Minibinder design against a Malassezia RGS domain-containing protein

Target sequence: MAVATAKQRLPTLLEVLQGKSGAPLHYESFYEYLQLSWNEDAVEFWAEAQRHEKLCVQYITQQGQMRATPRFLQVNHLELINNAEQVYRRYLLSGDHEVLFPHDVRIQIPTQPVPSGTELLHMFEAPKNYIFTRLEADIYPAFLQDHAFL

Starting binder: SEILEEVAMTYEKYPELRQEYKDLIYNTDVDELDEEEKEEYYEERSEMQEQLFELREFLQENLKELKEYLKNN

Co-folded model of the target and the binder:
């Protein structure tokens, strides 16, 4: 009954979430596993928050570049604000796709009338990290246990 | 078993409570409430949110039994 080779071939949770692992331990299988307990919205939020953070980093980098015009930066800034609002409304306000958090896990609410790229970058950091930590602690080990012997 | 029975009850309760939660929010015009009514609304909303969170956490912690329940039902 020994399966002698599996332990060094197991992907990390991050590799699975980024689509860098193959069947049967790939994103699609993990997503279906999350659906069993209504956790698929959490991983969707994680992905959208990560994408938002990448866009924020790109914007902040562009601010330091001389070739970026003020108008181009203003347009990109507005797109970040709109993206943050869409993620917030879909996953953090009450509704069909609301991700549930304990009350001590909160977004970093911007303090400025027009939030900076840095404020937008960190806005979803705490809930995104909470989701990853919870998945890694309980659900992902169970997923591996159920699928690694196939 | 006792855990499998509790998992089944939790799995059946979650979507009912989730719908009640959504109904409370979508059917309440907060702008038409006085201050006492607002306080009661947000208290009820917070209690339902906490209950939903706890039910989902229980299913997360008992995925083996949940998977077994779903295979047999």
């Amino acid at each position: 009954m020994a399966v002698a080779t599996a332990k060094q071939r197991l992907p990390t949770l991050l590799e699975v979430l980024q689509g860098k692992s193959g069947a049967p331990l790939h994103y699609e299988s993990f997503y279906e596993y999350l659906q069993l307990s209504w956790n698929e919205d959490a991983v969707e939020f994680w992905a959208e928050a990560q994408r938002h953070e990448k866009l924020c980093v790109q914007y902040i980098t562009q601010q330091g570049q001389m070739r970026a015009t003020p108008r181009f930066l203003q347009v990109n800034h507005l797109e970040l604000i709109n993206n943050a609002e869409q993620v917030y409304r879909r996953y953090l306000l009450s509704g069909d796709h609301e991700v549930l958090f304990p009350h001590d896990v909160r977004i970093q609410i911007p303090t400025q009338p027009v939030p900076s790229g840095t404020e937008l970058l960190h806005m979803f950091e705490a809930p995104k990290n909470y989701i990853f930590t919870r998945l890694e602690a309980d659900i992902y080990p169970a997923f591996l246990q159920d699928h690694a012997f196939l | 078993s006792e855990i499998l029975e509790e998992v089944a009850m939790t799995y059946e309760k979650y979507p009912e409570l989730r719908q009640e939660y959504k109904d409370l929010i979508y059917n309440t015009d907060v702008d038409e409430l006085d201050e006492e009514e607002k306080e009661e609304y947000y208290e009820e909303r917070s209690e339902m949110q906490e209950q939903l969170f706890e039910l989902r956490e229980f299913l997360q912690e008992n995925l083996k039994e949940l998977k077994e329940y779903l295979k047999n039902n």

Every structure and every verdict on binding here comes from computation, not from experiment.

1. Q: In the binder, Tyr21 hydrogen-bonds to and rests against target Glu98, Tyr26 grazes the target's Ser94–Asp96 loop, and Leu63 packs against target Tyr33 and Ile139. What follows from Y21E, Y26K and L63H?

A: The candidate ranks worse, with no reliable placement on the target. Glu21 may repel target Glu98, and histidine may suit the hydrophobic patch less than leucine, but the effects cannot be separated.

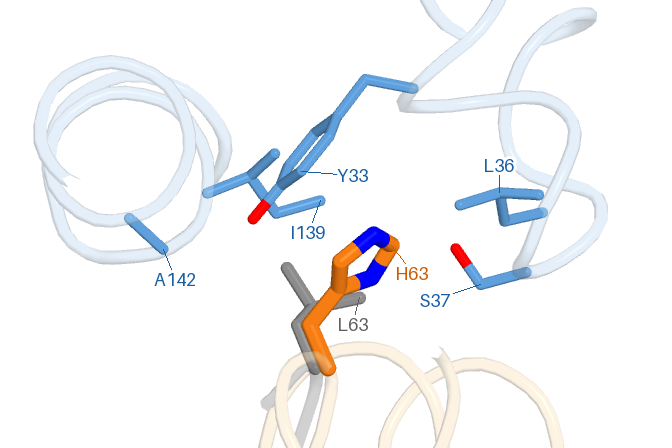
L63H near target Tyr33, Ile139 and Ala142, with the old side chain gray, the new one orange and target residues blue. Here and below, any dashes link polar atoms that lie close in one sampled model; the text counts only contacts that most of the models share.

2. Q: Binder Arg56 hydrogen-bonds to target Asn39 and the backbone of target Leu100, while binder Leu66 lies against target Leu36 and Ser37. How do R56E and L66M fare?

A: Together they are computed to be unfavorable, and the binding position becomes uncertain. Glutamate cannot donate hydrogen bonds as arginine does, which may matter, though Met66 could also contribute.

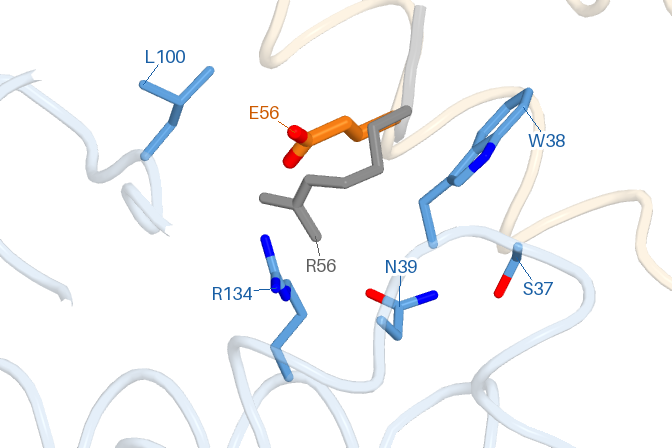
R56E beside target Ser37, Trp38, Asn39 and Leu100.

3. Q: Binder Tyr11 packs against target Trp38, and binder Leu66 against target Leu36 and Ser37. What do Y11F and L66E do?

A: The modelled interface deteriorates, leaving no dependable pose. A charge beside target Leu36 seems a larger disturbance than losing a tyrosine hydroxyl, but neither replacement is tested alone.

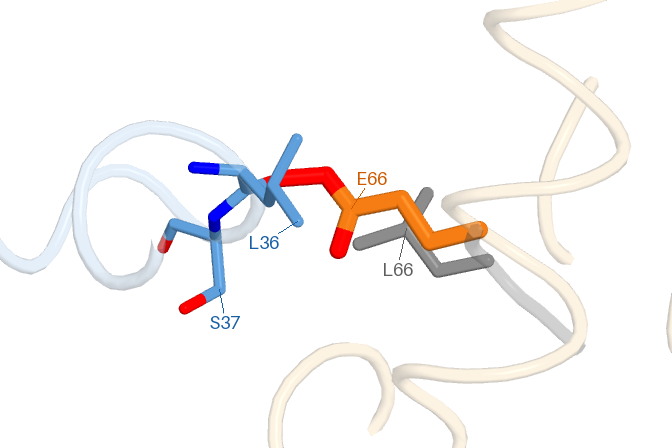
L66E next to target Leu36 and Ser37.

4. Q: Leu52, in the binder's second helix, only brushes target Leu100. What is the effect of L52I?

A: This candidate ranks lower and cannot be docked with confidence. So faint a contact does not explain the result. Isoleucine branches close to the backbone and may fit this helix less comfortably.

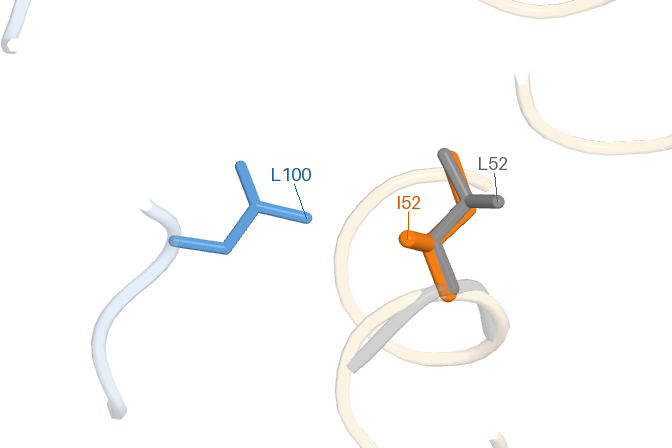
L52I alongside target Leu100.

5. Q: Gln60, in the same binder helix, sits against target Asn39 and Ile139. What happens when Q60N shortens it?

A: Predicted affinity increases, and this becomes the best design so far. Asn60 stays against Ile139 and hydrogen-bonds to target Ser37 and Asn39, so the shorter side chain probably holds its amide at a better distance. Binder Leu52 and Leu59 gain packing on target Leu100 and Ser37, respectively. Binder Arg56 loses its bond to Asn39, however, and binder Glu57 comes near the like-charged target Asp138.

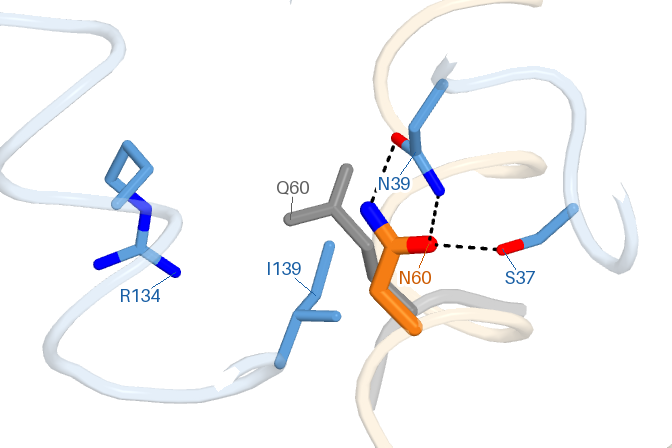
Q60N among target Ser37, Asn39, Arg134 and Ile139.

6. Q: Binder Arg56 now makes only glancing contact with target Ser37, Trp38, Asn39 and Leu100. How does R56Q compare?

A: It ranks far better and is carried forward with Asn60. Gln56 hydrogen-bonds to target Asn39 and to the backbone of target Ser37 and Trp38. A compact, neutral amide can both donate and accept hydrogen bonds, and seems to fit here better than a long, charged arginine. Binder Tyr14 also gains packing on target Leu100, and binder Gln49 bonds to the backbone of target Phe101.

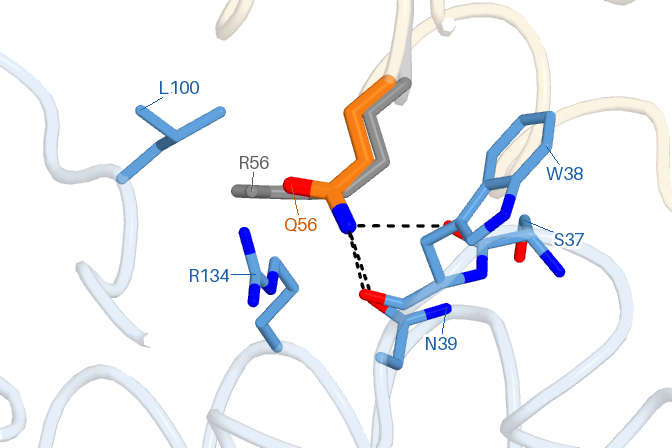
R56Q with target Ser37, Trp38, Asn39 and Leu100.

7. Q: Tyr14, in the binder's first helix, packs against target Trp38 and Leu100. What does removing its hydroxyl with Y14F do?

A: The ranking is essentially unchanged, so Tyr14 stays. Phe14 touches the same target residues, suggesting that the ring supplies the useful contact and the hydroxyl adds little.

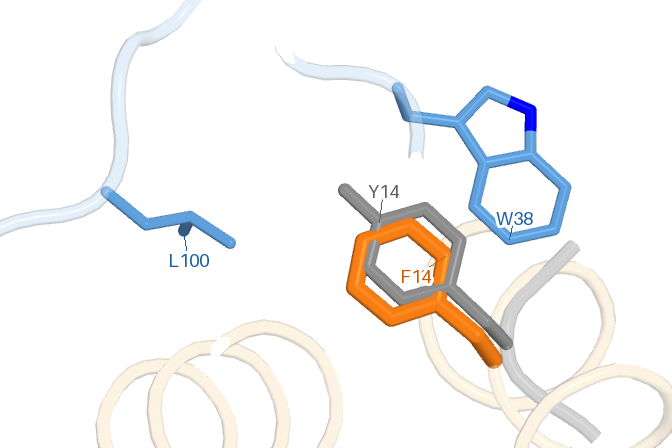
Y14F beside target Trp38 and Leu100.

8. Q: Leu63, in the binder's third helix, contacts target Tyr33, Ile139 and Ala142. What comes of L63M?

A: Predicted affinity holds about level, and the replacement is not adopted. Met63 keeps target Tyr33 but trades Ile139 and Ala142 for Leu36, plausibly an even exchange of hydrophobic contacts.

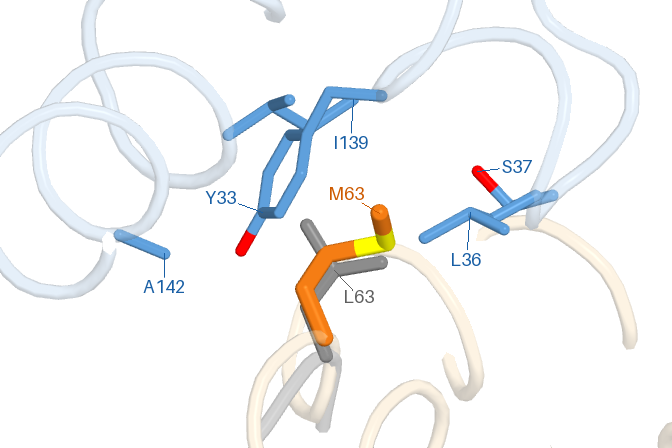
L63M amid target Tyr33, Leu36, Ile139 and Ala142.

9. Q: Binder Tyr14 rests on target Trp38 and Leu100, and binder Gln56 hydrogen-bonds to target Ser37, Trp38 and Asn39. Binder Glu57 forms a salt bridge with target Arg134, near Asp138. How do Y14L, Q56V and E57D perform?

A: The candidate ranks far lower, without a trustworthy pose. Valine's side chain cannot make the hydrogen bonds of Gln56, a likely cost. Losing the ring at 14 and shortening the acid at 57 may add to it.

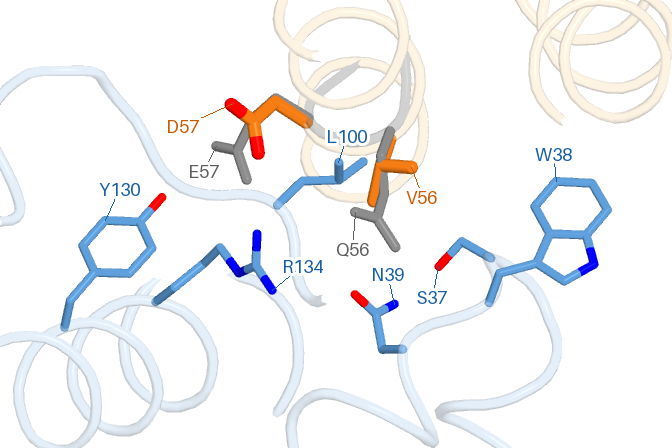
Q56V and E57D overlaid on the earlier design's pose, near target Ser37, Trp38, Asn39 and Arg134.

10. Q: Binder Tyr11 packs against target Trp38, binder Arg45 skims target Ser94, and binder Leu66 lies on target Leu36 and Ser37. What results from Y11V, R45Y and L66Y?

A: The modelled interface deteriorates sharply. Tyr45 hydrogen-bonds to target Ser94, and Tyr66 keeps its predecessor's packing while bonding to the backbone of target Leu36. Yet Val11 hardly reaches Trp38, and binder Tyr14 and Leu59 lose packing on target Leu100 and Ser37. The lost packing may outweigh the new bonds, though no single replacement can be blamed.

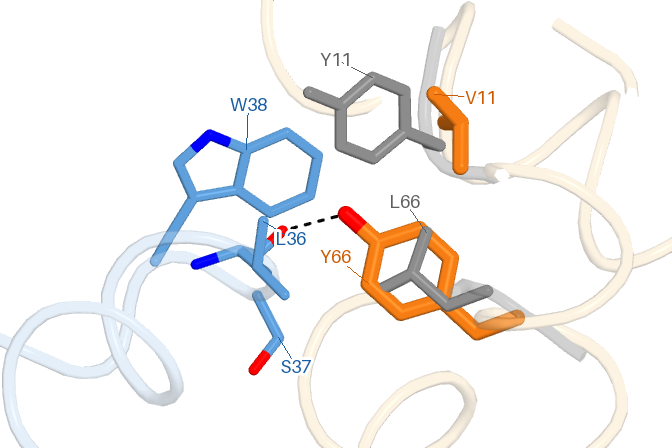
L66Y and Y11V with target Leu36, Ser37 and Trp38.

11. Q: Binder Arg18 hydrogen-bonds to the backbone of target Glu98, while binder Arg45 and Leu70 lightly touch target Ser94 and Leu36, respectively. What about R18D, R45Y and L70Y?

A: Predicted affinity decreases greatly, and no convincing pose emerges. Asp18 would bring a negative charge toward a target loop already carrying Asp96 and Glu98. Repulsion is plausible, but the bulky tyrosines could also be responsible.

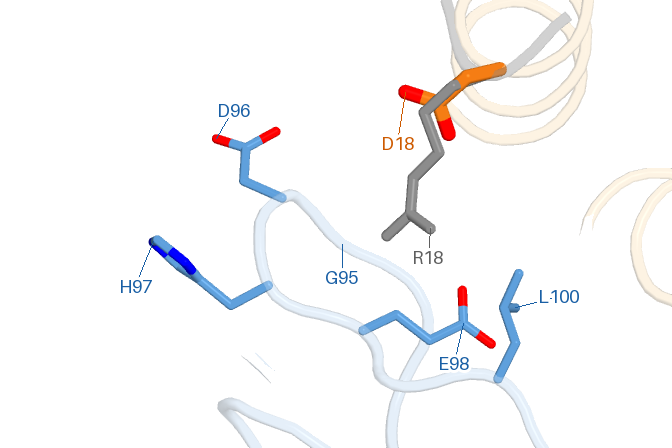
R18D by target Gly95, Asp96, His97 and Glu98.

12. Q: Binder Leu52 now packs against target Leu100. What does L52M change?

A: The candidate ranks about the same, and Leu52 is retained. Met52 preserves the contact with Leu100. Like leucine and unlike isoleucine, methionine is unbranched next to the backbone, which may explain why it is tolerated.

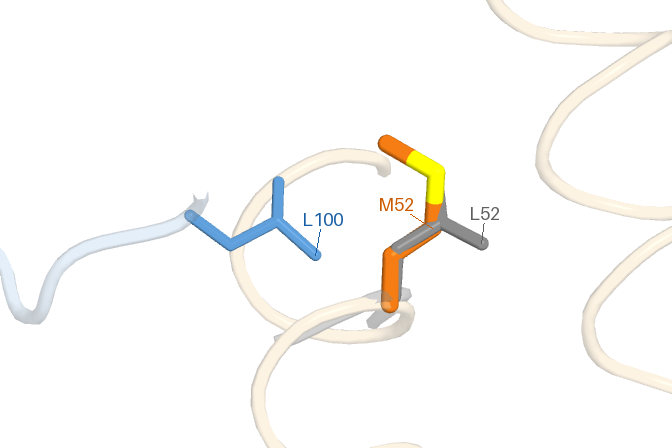
L52M next to target Leu100.

13. Q: Binder Arg45 has a marginal contact with target Ser94, and binder Leu63 packs against target Tyr33, Ile139 and Ala142. Where do R45I and L63Q lead?

A: The pair is computed to be unfavorable. Ile45 has no lasting contact with the target. Gln63 keeps Tyr33 and Ile139 and hydrogen-bonds to target Ser37, but loses Ala142, while binder Leu59 stops packing on Ser37. A polar amide may be costly in this hydrophobic patch, although its effect is not isolated.

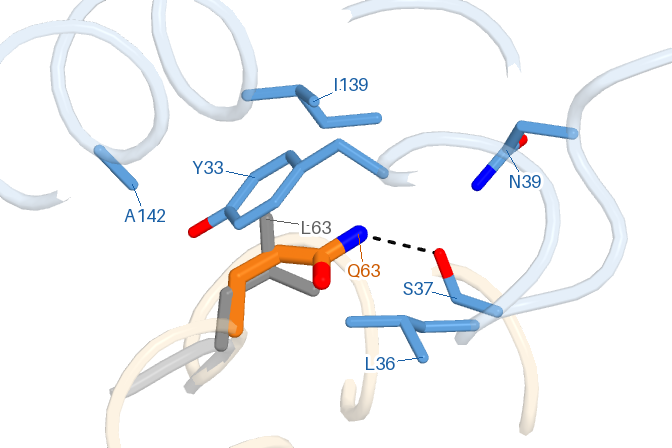
L63Q among target Tyr33, Ser37, Ile139 and Ala142.

14. Q: Binder Tyr14 contacts target Trp38 and Leu100, whereas binder Lys64 and Lys71 have no persistent target partners. How does the combination of Y14F, K64L and K71D rank?

A: It ranks higher, and all three replacements enter the best design so far. Phe14 keeps the ring contacts, Asp71 still has no stable partner, and Leu64 packs against target Ala142, Gln145 and Asp146. Binder Lys67 loses its salt bridge to Asp146. Since Y14F alone made little difference, the added packing at 64 is a plausible explanation, though unproven.

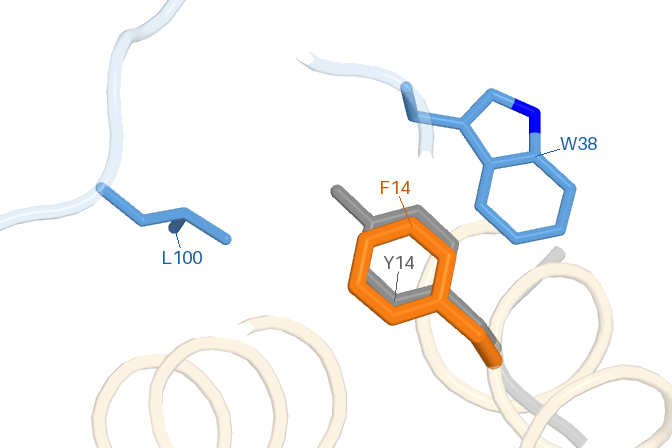
Y14F against target Trp38 and Leu100.

15. Q: Binder Pro15 rests on target Trp38, binder Ile25 on target Ser94, and binder Leu66 on target Leu36 and Ser37. What is the effect of P15R, I25L and L66I?

A: The modelled interface is neither clearly better nor worse, and none is kept. Arg15 and Leu25 preserve the old contacts, while Ile66 only grazes its neighbors. Binder Lys67 regains its salt bridge to target Asp146 as binder Lys22 loses its bridge to target Asp96, so gains and losses may cancel.

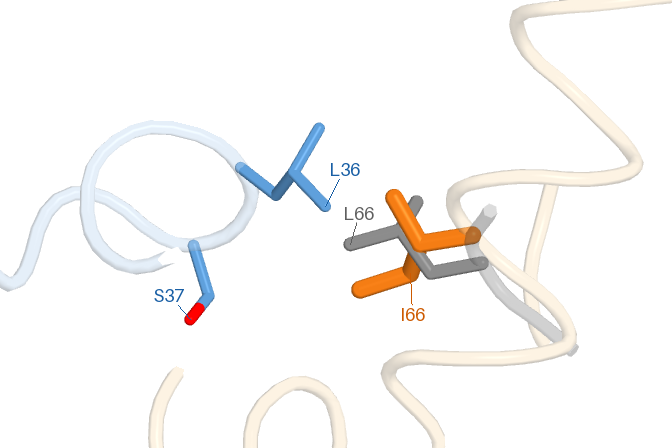
L66I near target Leu36 and Ser37.

16. Q: Binder Gln56 and Asn60 hydrogen-bond around target Ser37–Asn39 and pack on target Leu100 and Ile139, respectively. Binder Leu64 covers target Ala142, Gln145 and Asp146. What follows from Q56L, N60A and L64M?

A: This candidate ranks far worse. Leu56 packs against target Trp38 and Leu100, and Ala60 against Ile139, but the hydrogen bonds from both positions vanish. Met64 merely brushes Gln145. Hydrophobic contact probably cannot substitute for the amides, although weaker packing at 64 may share the blame.

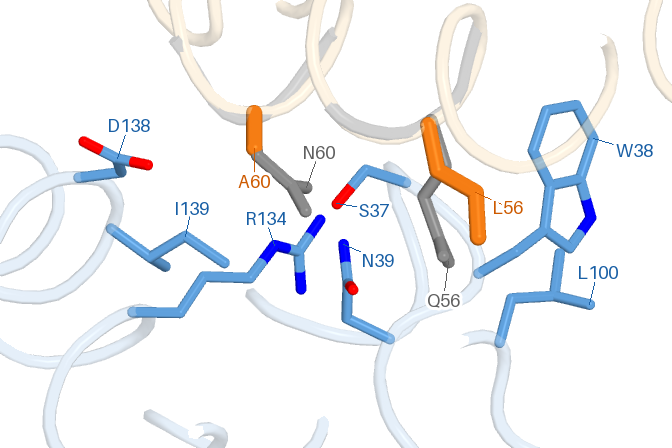
Q56L and N60A with target Ser37, Trp38, Asn39, Leu100 and Ile139.

17. Q: Binder Glu57 now scarcely touches target Arg134, and binder Leu63 packs against target Tyr33, Ile139 and Ala142. How do E57Q and L63M fare?

A: Predicted affinity increases, and both are kept. Gln57 remains in faint contact with Arg134, while Met63 spans target Tyr33, Leu36 and Ile139. Removing a negative charge near target Asp138 may help, as may the methionine's reach. L63M made little difference in an earlier background, and E57Q is never tested alone, so the credit is unsettled.

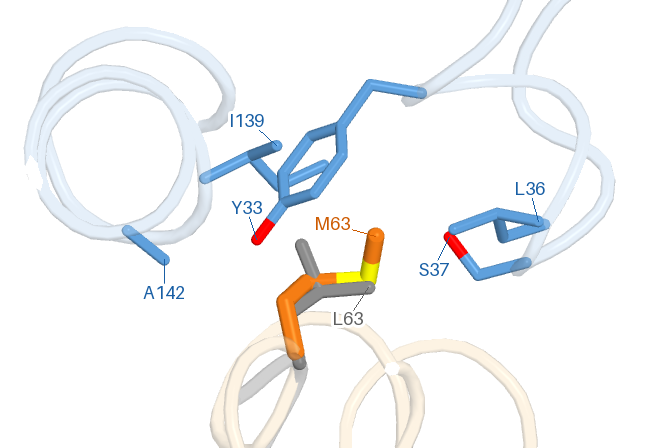
L63M surrounded by target Tyr33, Leu36, Ile139 and Ala142.

That candidate is the best overall. It carries Y14F, R56Q, E57Q, Q60N, L63M, K64L and K71D, ranks far better than the start, and has a confidently predicted interface.

Final binder: SEILEEVAMTYEKFPELRQEYKDLIYNTDVDELDEEEKEEYYEERSEMQEQLFELQQFLNENMLELKEYLDNN

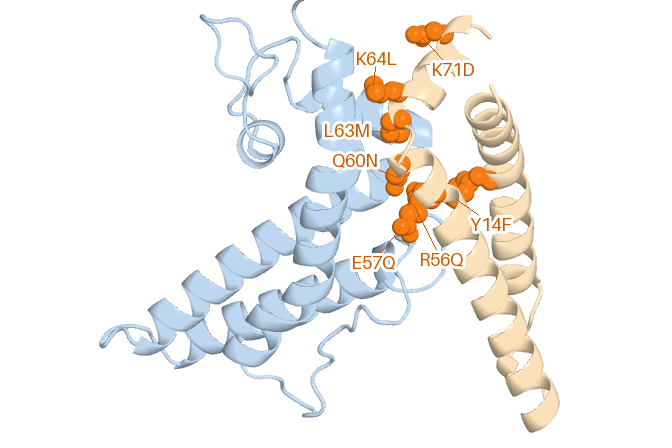
The whole final complex, with the target pale blue, the binder pale orange and side chains that differ from the start as orange spheres.

The predictions most clearly favor neutral amides facing target Ser37–Asn39: glutamine at binder position 56 and asparagine at 60, each beneficial as a single replacement.

Around them, the predictions favor hydrophobic packing. Target Trp38 is covered by binder Tyr11, Leu59, Pro15 (where arginine appears tolerated) and an aromatic ring at 14. Target Leu100 takes leucine or methionine at binder position 52, with binder Phe53 extending the contact over target Phe101 and Pro102. Along the binder's third helix, methionine or leucine at 63 meets target Tyr33 and Ile139, Leu64 meets target Ala142 and Gln145, and Leu66 and Leu70 meet target Leu36. At the target's acidic loop, binder Tyr21 and Gln49 hydrogen-bond to Glu98, and binder Lys22 pairs with Asp96.

The predictions disfavor isoleucine at binder position 52. With less certainty, because these replacements come in groups, they also argue against nonpolar side chains at 56 and 60, polar ones at 63, a small one at 11, and acids at 18, 21, 56 or 66.